The target is a DUF2778 domain-containing protein from Enterobacterales. Its binding site consists mostly of loops, which present exposed backbone, an isoleucine and several basic side chains, with a helix along one edge.

Target sequence: MPWEYYVRKAEFYLNGEFRFTANYAGARGFYNDPDFECEKNKGPLPRGRYRIEPPRDSDRTGRYTLPLTPNSANNMCNRVAFAIHGDSIRDPGGASQGCIILKLKFREALWDSGDRELIVK

Starting design, a 70-residue minibinder: NLLDIPVDPSELSPEEKALLEEMKREIPPYGDGAEDQFEEYFKKKGGPKNAETRRLFERAFRALILLLRQ

Predicted complex (target, then binder):
């Protein structure tokens, strides 16, 4: 029962049902565009399978960050350090260099579901 | 969004200025958007007791947003 994240629509599904929409993934000019998934620090995280790791408070990405561990079969284009975390007060819309930006209540819902697999499509 | 409307810190009451100084220390400028940061901070401080209390927190926070985005 994996979660599915559709990059172009910024939409999360569980069990074939829509649950919520992310704010964006990728940097300004590259939001939600999987054609740029191999553009380091610009495009969204590459499509593929990820494990959702336990929430942690990160000095870099803030409270309730969900780190994402890519499956070894993914083509990561030598890109690293992906997560699901919140936006920014200082620079709204500028919090991602590839990570999924998602509101706190939805990050909590992801983890509370008990489902740890994420397919990015 | 009401939180996006700026408040000049010079227009704050003494109580609101005290909240602003605490917010500067406790609210990171990154890691969540303004709404999530405000709601989490407000809940941590006991949440709403009435609309006037919430308004005081909102005005102080709108001033913080202005300072952070300058």
């Amino acid at each position: 029962m994996p979660w599915e994240y559709y990059v172009r629509k910024a939409e999360f599904y569980l069990n074939g049902e829509f649950r919520f929409t992310a704010n964006y993934a990728g940097a300004r000019g590259f939001y939600n565009d999987p054609d740029f998934e191999c553009e380091k620090n610009k495009g969204p995280l590459p499509r593929g399978r990820y494990r959702i790791e336990p929430p942690r408070d990160s000095d870099r990405t803030g409270r309730y960050t969900l780190p994402l561990t890519p499956n070894s079969a993914n083509n990561m284009c030598n890109r690293v350090a992906f997560a699901i975390h919140g936006d920014s007060i200082r620079d709204p819309g500028g919090a991602s260099q590839g990570c999924i930006i998602l509101k706190l209540k939805f990050r909590e819902a992801l983890w509370d579901s008990g489902d740890r697999e994420l397919i990015v499509k | 969004n009401l939180l996006d409307i700026p408040v000049d810190p010079s227009e704050l009451s003494p109580e609101e200025k005290a909240l602003l100084e605490e917010m500067k220390r406790e609210i990171p400028p990154y890691g969540d958007g303004a709404e999530d940061q405000f709601e989490e901070y407000f809940k941590k401080k006991g949440g709403p007791k009435n609309a006037e209390t919430r308004r005081l927190f909102e005005r102080a926070f709108r001033a913080l947003i202005l300072l952070l985005r300058q």

All structures and outcomes described here come from computation, not experiment. Each candidate is made from and compared with the template, the best design so far.

## Candidate 1: G33A and L68E

Together, G33A and L68E probably impair binding severely, and no reliable complex emerges. In the template, loop residue Gly33 grazes target Asp87 through Ile89, while Leu68, in helix 3, rests against Ile89. Glutamate would put a charge beside that hydrophobic side chain, and alanine may strain the loop.

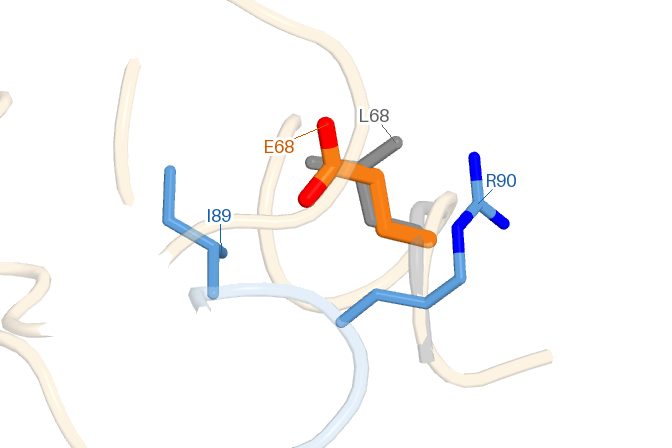
L68E overlaid on the template's pose near target Ile89 and Arg90, with the old side chain gray, the new one orange and target residues blue. Only one of the repeated predictions is pictured each time, with dashes for its possible hydrogen bonds; the text follows the consensus of the predictions, so the two can differ.

## Candidate 2: I65L and L68R

The binder with I65L and L68R should bind far less avidly than the template. Both helix 3 positions originally face target Ile89, Ile65 only loosely. The candidate has no dependable placement, perhaps because arginine suits neither that isoleucine nor the neighboring positive charge of Arg90.

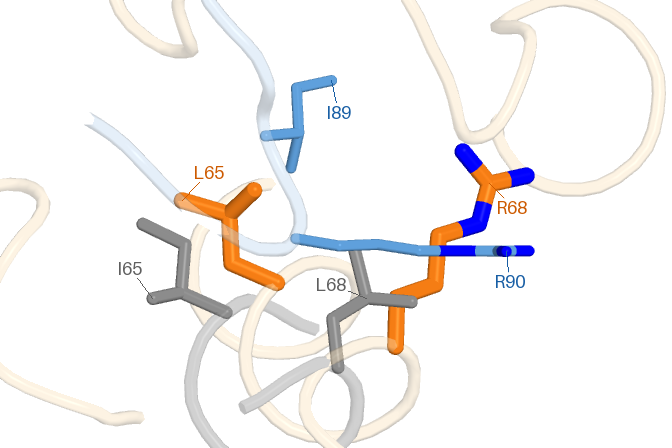
L68R and I65L beside target Ile89 and Arg90.

## Candidate 3: D36Q and Q37I

Carrying D36Q and Q37I, the binder forms a much weaker predicted interaction, of uncertain geometry. In the template's helix 2, Asp36 hydrogen-bonds to the backbone of target Leu104, and Gln37 lies against target Ile89. A longer side chain at 36 may overshoot its backbone partner.

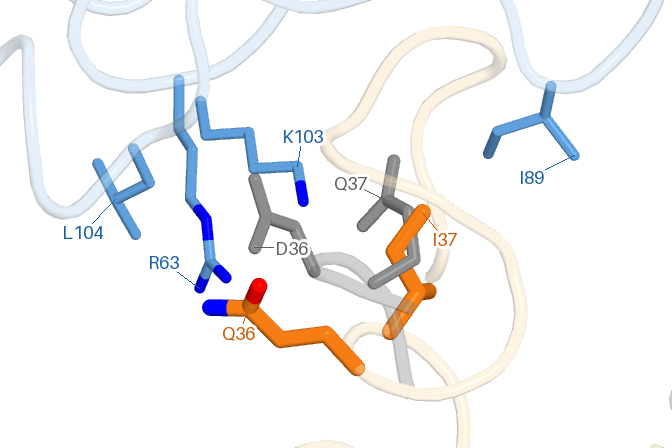
D36Q and Q37I with target Arg63, Ile89, Lys103 and Leu104.

## Candidate 4: G31L and I65A

G31L with I65A probably weakens binding greatly, leaving no trustworthy arrangement. Template Gly31 makes backbone hydrogen bonds with target Gly86 and Asp87, a close approach that leucine may obstruct. Alanine at binder position 65 would also reach less far toward target Ile89.

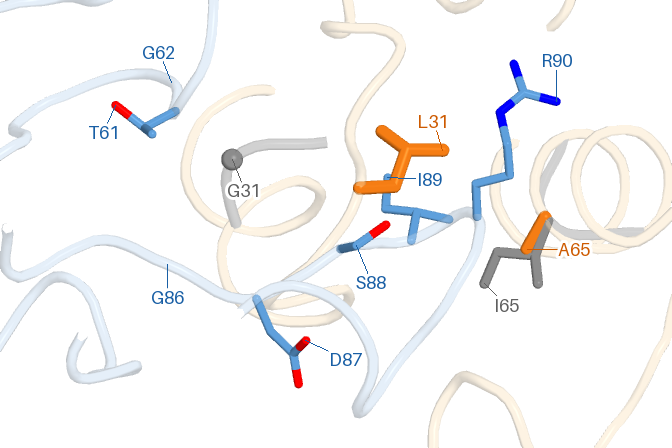
G31L and I65A overlaid on the template's pose near target Gly86, Asp87 and Ile89.

## Candidate 5: E35A and E40N

With E35A and E40N, the binder should hold the target much less tightly. Ala35 gives up a salt bridge to target Lys103. Glu40 pairs with target Arg63 and packs against both it and Leu104, whereas the shorter Asn40 only brushes them. Lost charge pairing and lost packing may both contribute.

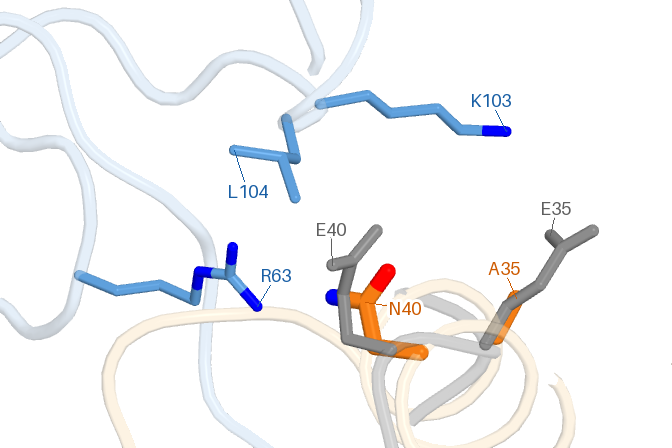
E40N and E35A with target Arg63, Lys103 and Leu104.

## Candidate 6: Y30H and E40M

Carrying Y30H and E40M, the binder roughly matches the template in predicted strength, so the template stays. Binder position 30 trades packing against target Gly62 for glancing contact with Asp87 and Ser88. Met40 loses the salt bridge but still lies against target Arg63 and Leu104. Reach may therefore matter more than charge at 40, unless the histidine masks a loss.

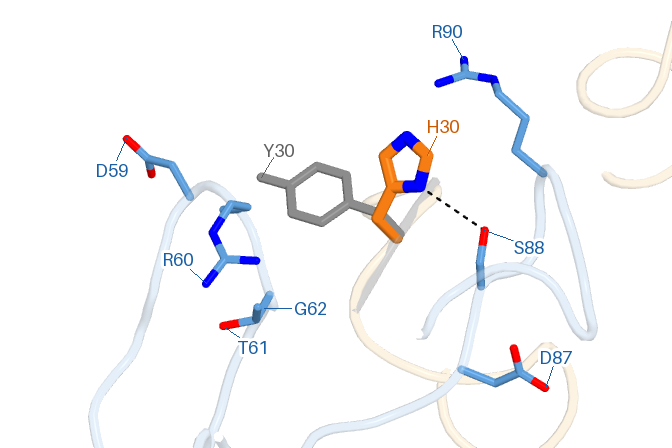
Y30H among target Asp59, Gly62, Asp87 and Ser88.

## Candidate 7: A34I and R69Y

A34I and R69Y probably impair binding heavily, and the binder's position becomes uncertain. Template Arg69 hydrogen-bonds to the backbone of target Ile89 and lies along Arg90 and Pro92, a fit that a rigid ring may not reproduce. Binder Ala34 only skims Ile89, but isoleucine there could crowd it.

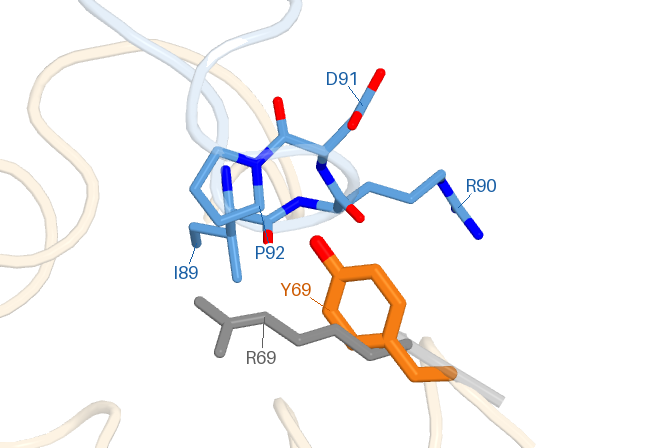
R69Y overlaid on the template's pose near target Ile89, Arg90 and Pro92.

## Candidate 8: Y30H and I65V

The binder with Y30H and I65V should bind more avidly, and it becomes the template. Where Tyr30 meets target Gly62, His30 instead hydrogen-bonds to the backbone of target Asp59. Val65, although smaller than isoleucine, makes fuller contact with target Ile89, perhaps by letting the helix settle closer. Neither substitution is isolated, and the same histidine lacks this hydrogen bond in candidate 6.

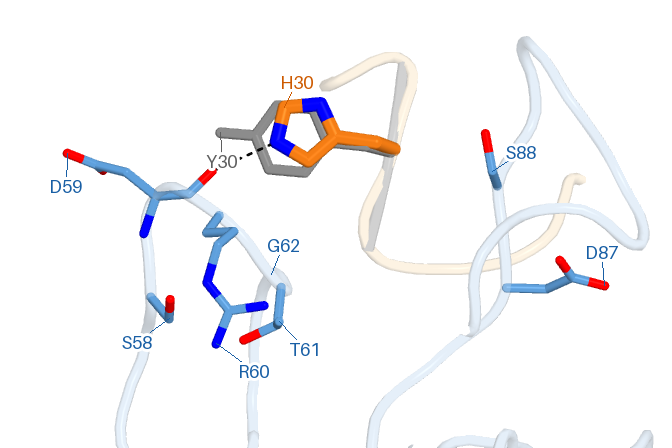
Y30H beside target Asp59, Arg60 and Gly62.

## Candidate 9: G31S and D36A

With G31S and D36A, the modelled interaction is far weaker than the new template's and has no reliable geometry. Alanine cannot make the hydrogen bond that Asp36 forms while packing against target Leu104. Even a small serine may also disturb the backbone pairing of binder Gly31.

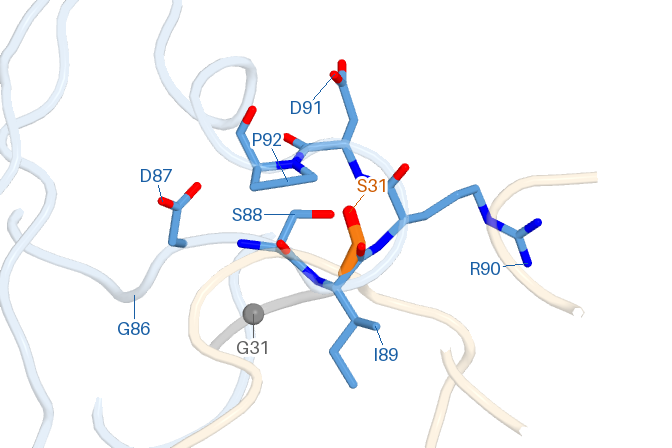
G31S overlaid on the template's pose near target Gly86, Asp87 and Ser88.

## Candidate 10: I5E and H30N

I5E and H30N probably cause a large loss of binding, with no convincing complex. Asparagine may fail to reproduce the bond from His30 to target Asp59. Binder Ile5 has no persistent target contact, so any effect there is presumably indirect.

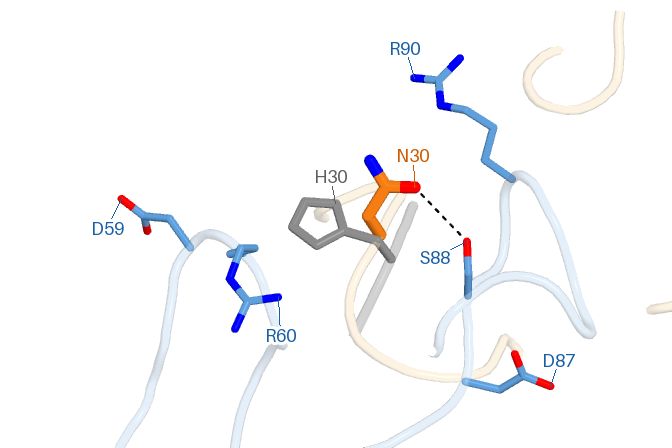
H30N near target Asp59, Arg60 and Asp87.

## Candidate 11: V7I and L68Y

The binder with V7I and L68Y should bind more tightly, and both substitutions join the template. Like leucine, Tyr68 packs against target Ile89 and hydrogen-bonds through its backbone to Arg90. Binder position 7 makes no lasting target contact before or after. These contacts do not explain the gain.

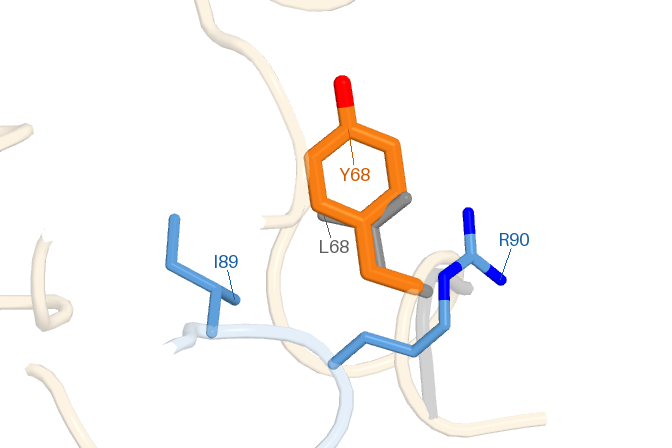
L68Y beside target Ile89 and Arg90.

## Candidate 12: A34M and R69L

Carrying A34M and R69L, the binder is predicted to interact far more weakly and cannot be placed reliably. Leucine lacks the side-chain donor that Arg69 offers the backbone of target Ile89, while methionine adds bulk near the same residue. As in candidate 7, either position could be responsible.

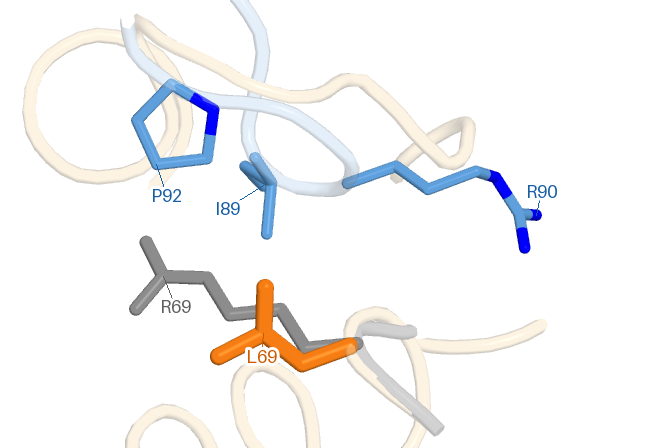
R69L overlaid on the template's pose near target Ile89, Arg90 and Pro92.

## Candidate 13: G33L and Y68R

G33L and Y68R probably damage binding severely, leaving the complex undefined. Arginine replaces the ring lying against target Ile89, again bringing charge to a hydrophobic contact. Leucine may not fit where binder Gly33 skirts the target loop.

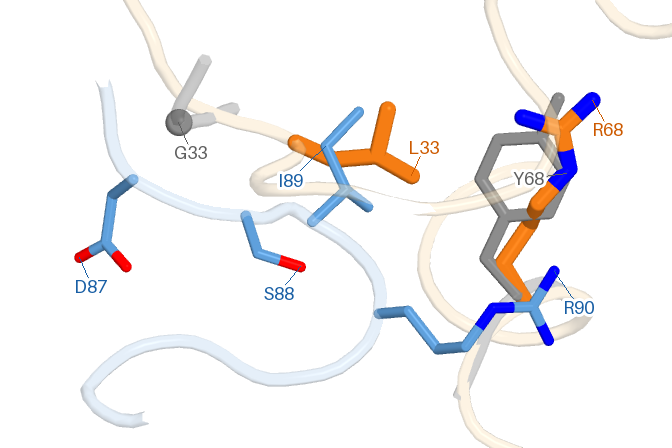
Y68R and G33L overlaid on the template's pose near target Asp87 through Arg90.

## Candidate 14: I27V and V65L

With I27V and V65L, the binder should bind much less avidly. Position 27 stays marginal to target Ile89, but Leu65 now only grazes that residue. Binder Phe61 also loses its packing against Ile89, and Asp36 against target Leu104, although Gly31 gains a backbone bond with target Gly86. Leucine's different branching may unsettle the surrounding fit.

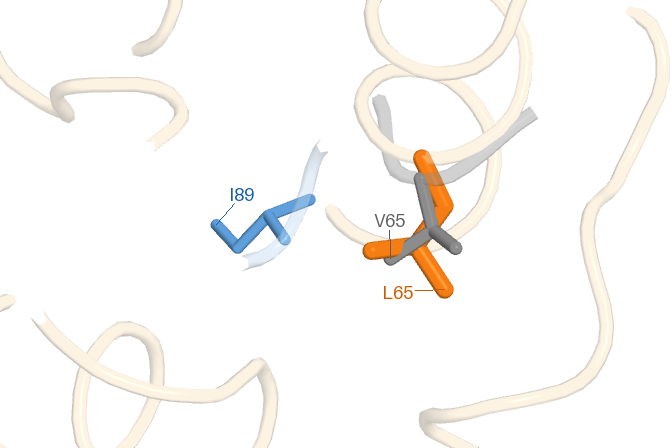
V65L beside target Ile89.

## Candidate 15: I27Q and D32V

Carrying I27Q and D32V, the binder forms a much weaker computed interaction, with no settled orientation. Template Asp32 makes salt bridges with target Arg63 and Arg107, plus a backbone bond with Asp87. Valine's lack of charge is a plausible cause, since binder Ile27 scarcely meets the target, though it could support the fold.

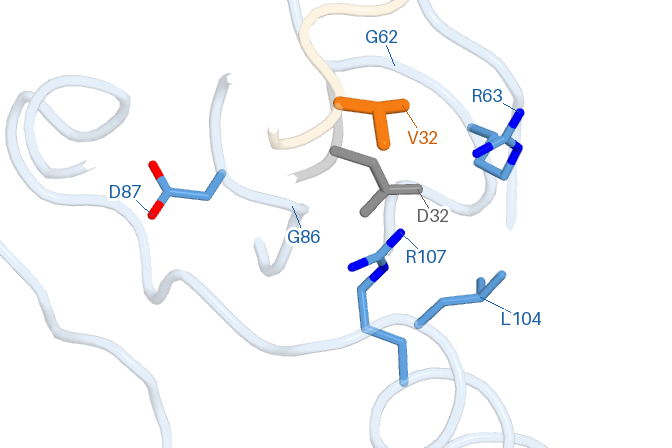
D32V overlaid on the template's pose near target Arg63, Asp87 and Arg107.

## Candidate 16: D32N and Q37D

D32N and Q37D probably reduce binding sharply, and no dependable complex results. Asparagine keeps the shape of Asp32 but not the charge that suits the target's arginines. Template Gln37 hydrogen-bonds to target Arg63 and rests on Ile89, and aspartate may be too short to do both.

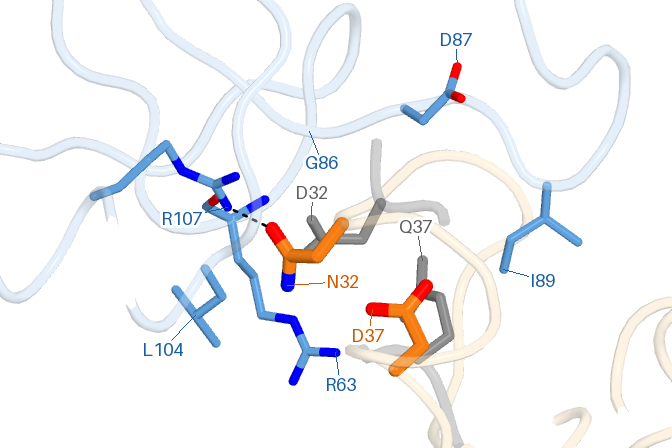
D32N and Q37D with target Arg63, Ile89 and Arg107.

## Candidate 17: D32H and R69Y

The binder with D32H and R69Y should bind far less avidly, and its placement is doubtful. It gives up both the carboxylate facing target Arg63 and Arg107 and the arginine that bonds to the backbone of target Ile89. Either loss might suffice.

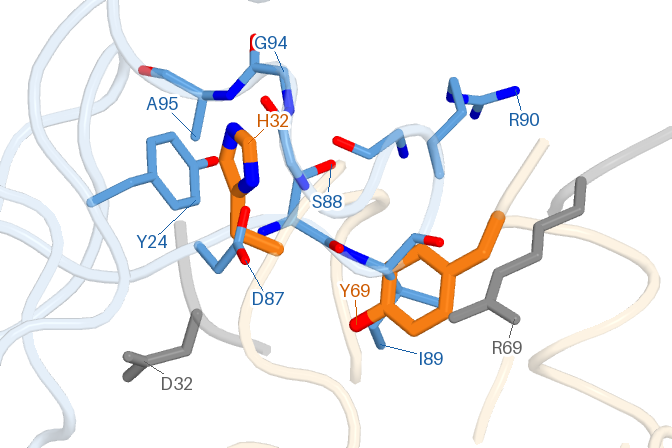
R69Y and D32H overlaid on the template's pose near target Asp87, Ile89 and Arg90.

## Candidate 18: G31V and R69K

With G31V and R69K, the expected interaction is far weaker and its geometry unresolved. Branched valine may hinder the backbone bond between binder Gly31 and target Asp87. Lysine keeps the charge of Arg69 but lacks its flat guanidinium group, which may matter along target Ile89, Arg90 and Pro92.

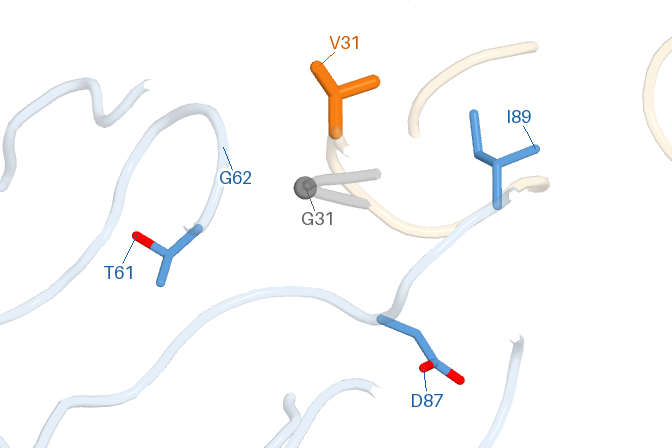
G31V among target Thr61, Gly62, Asp87 and Ile89.

## The resulting design

The best design overall is candidate 11, which carries V7I, Y30H, I65V and L68Y. It is predicted to bind far better than the starting design, and its interface is modelled with confidence.

Final sequence: NLLDIPIDPSELSPEEKALLEEMKREIPPHGDGAEDQFEEYFKKKGGPKNAETRRLFERAFRALVLLYRQ

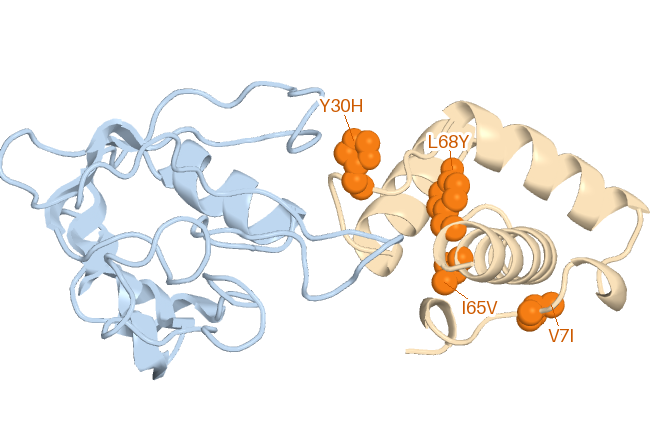
The final complex, with the target pale blue, the binder pale orange and side chains that differ from the start as orange spheres.

## What the target wants

The predictions favor a binder loop that pairs backbone to backbone with the target's Asp87 to Arg90 segment, through Pro29, Gly31 and Asp32. Asp32 also meets target Arg63 and Arg107, while His30 reaches the backbone of target Asp59. Binder Gln37, Phe61, a compact Val65 and an aromatic Tyr68 surround target Ile89, and Arg69 bonds to its backbone. Along helix 2, the favored design has an acid at 35 for target Lys103, aspartate at 36 for the Leu104 backbone, and a long side chain, not necessarily charged, at 40.

The predictions disfavor replacing the binder's glycines at 31 and 33, neutralizing 32, enlarging 34, placing leucine at 65 or charge at 68, and exchanging Asp36, Gln37 or Arg69. Because every candidate carries a pair of substitutions, these preferences for individual positions remain inferences.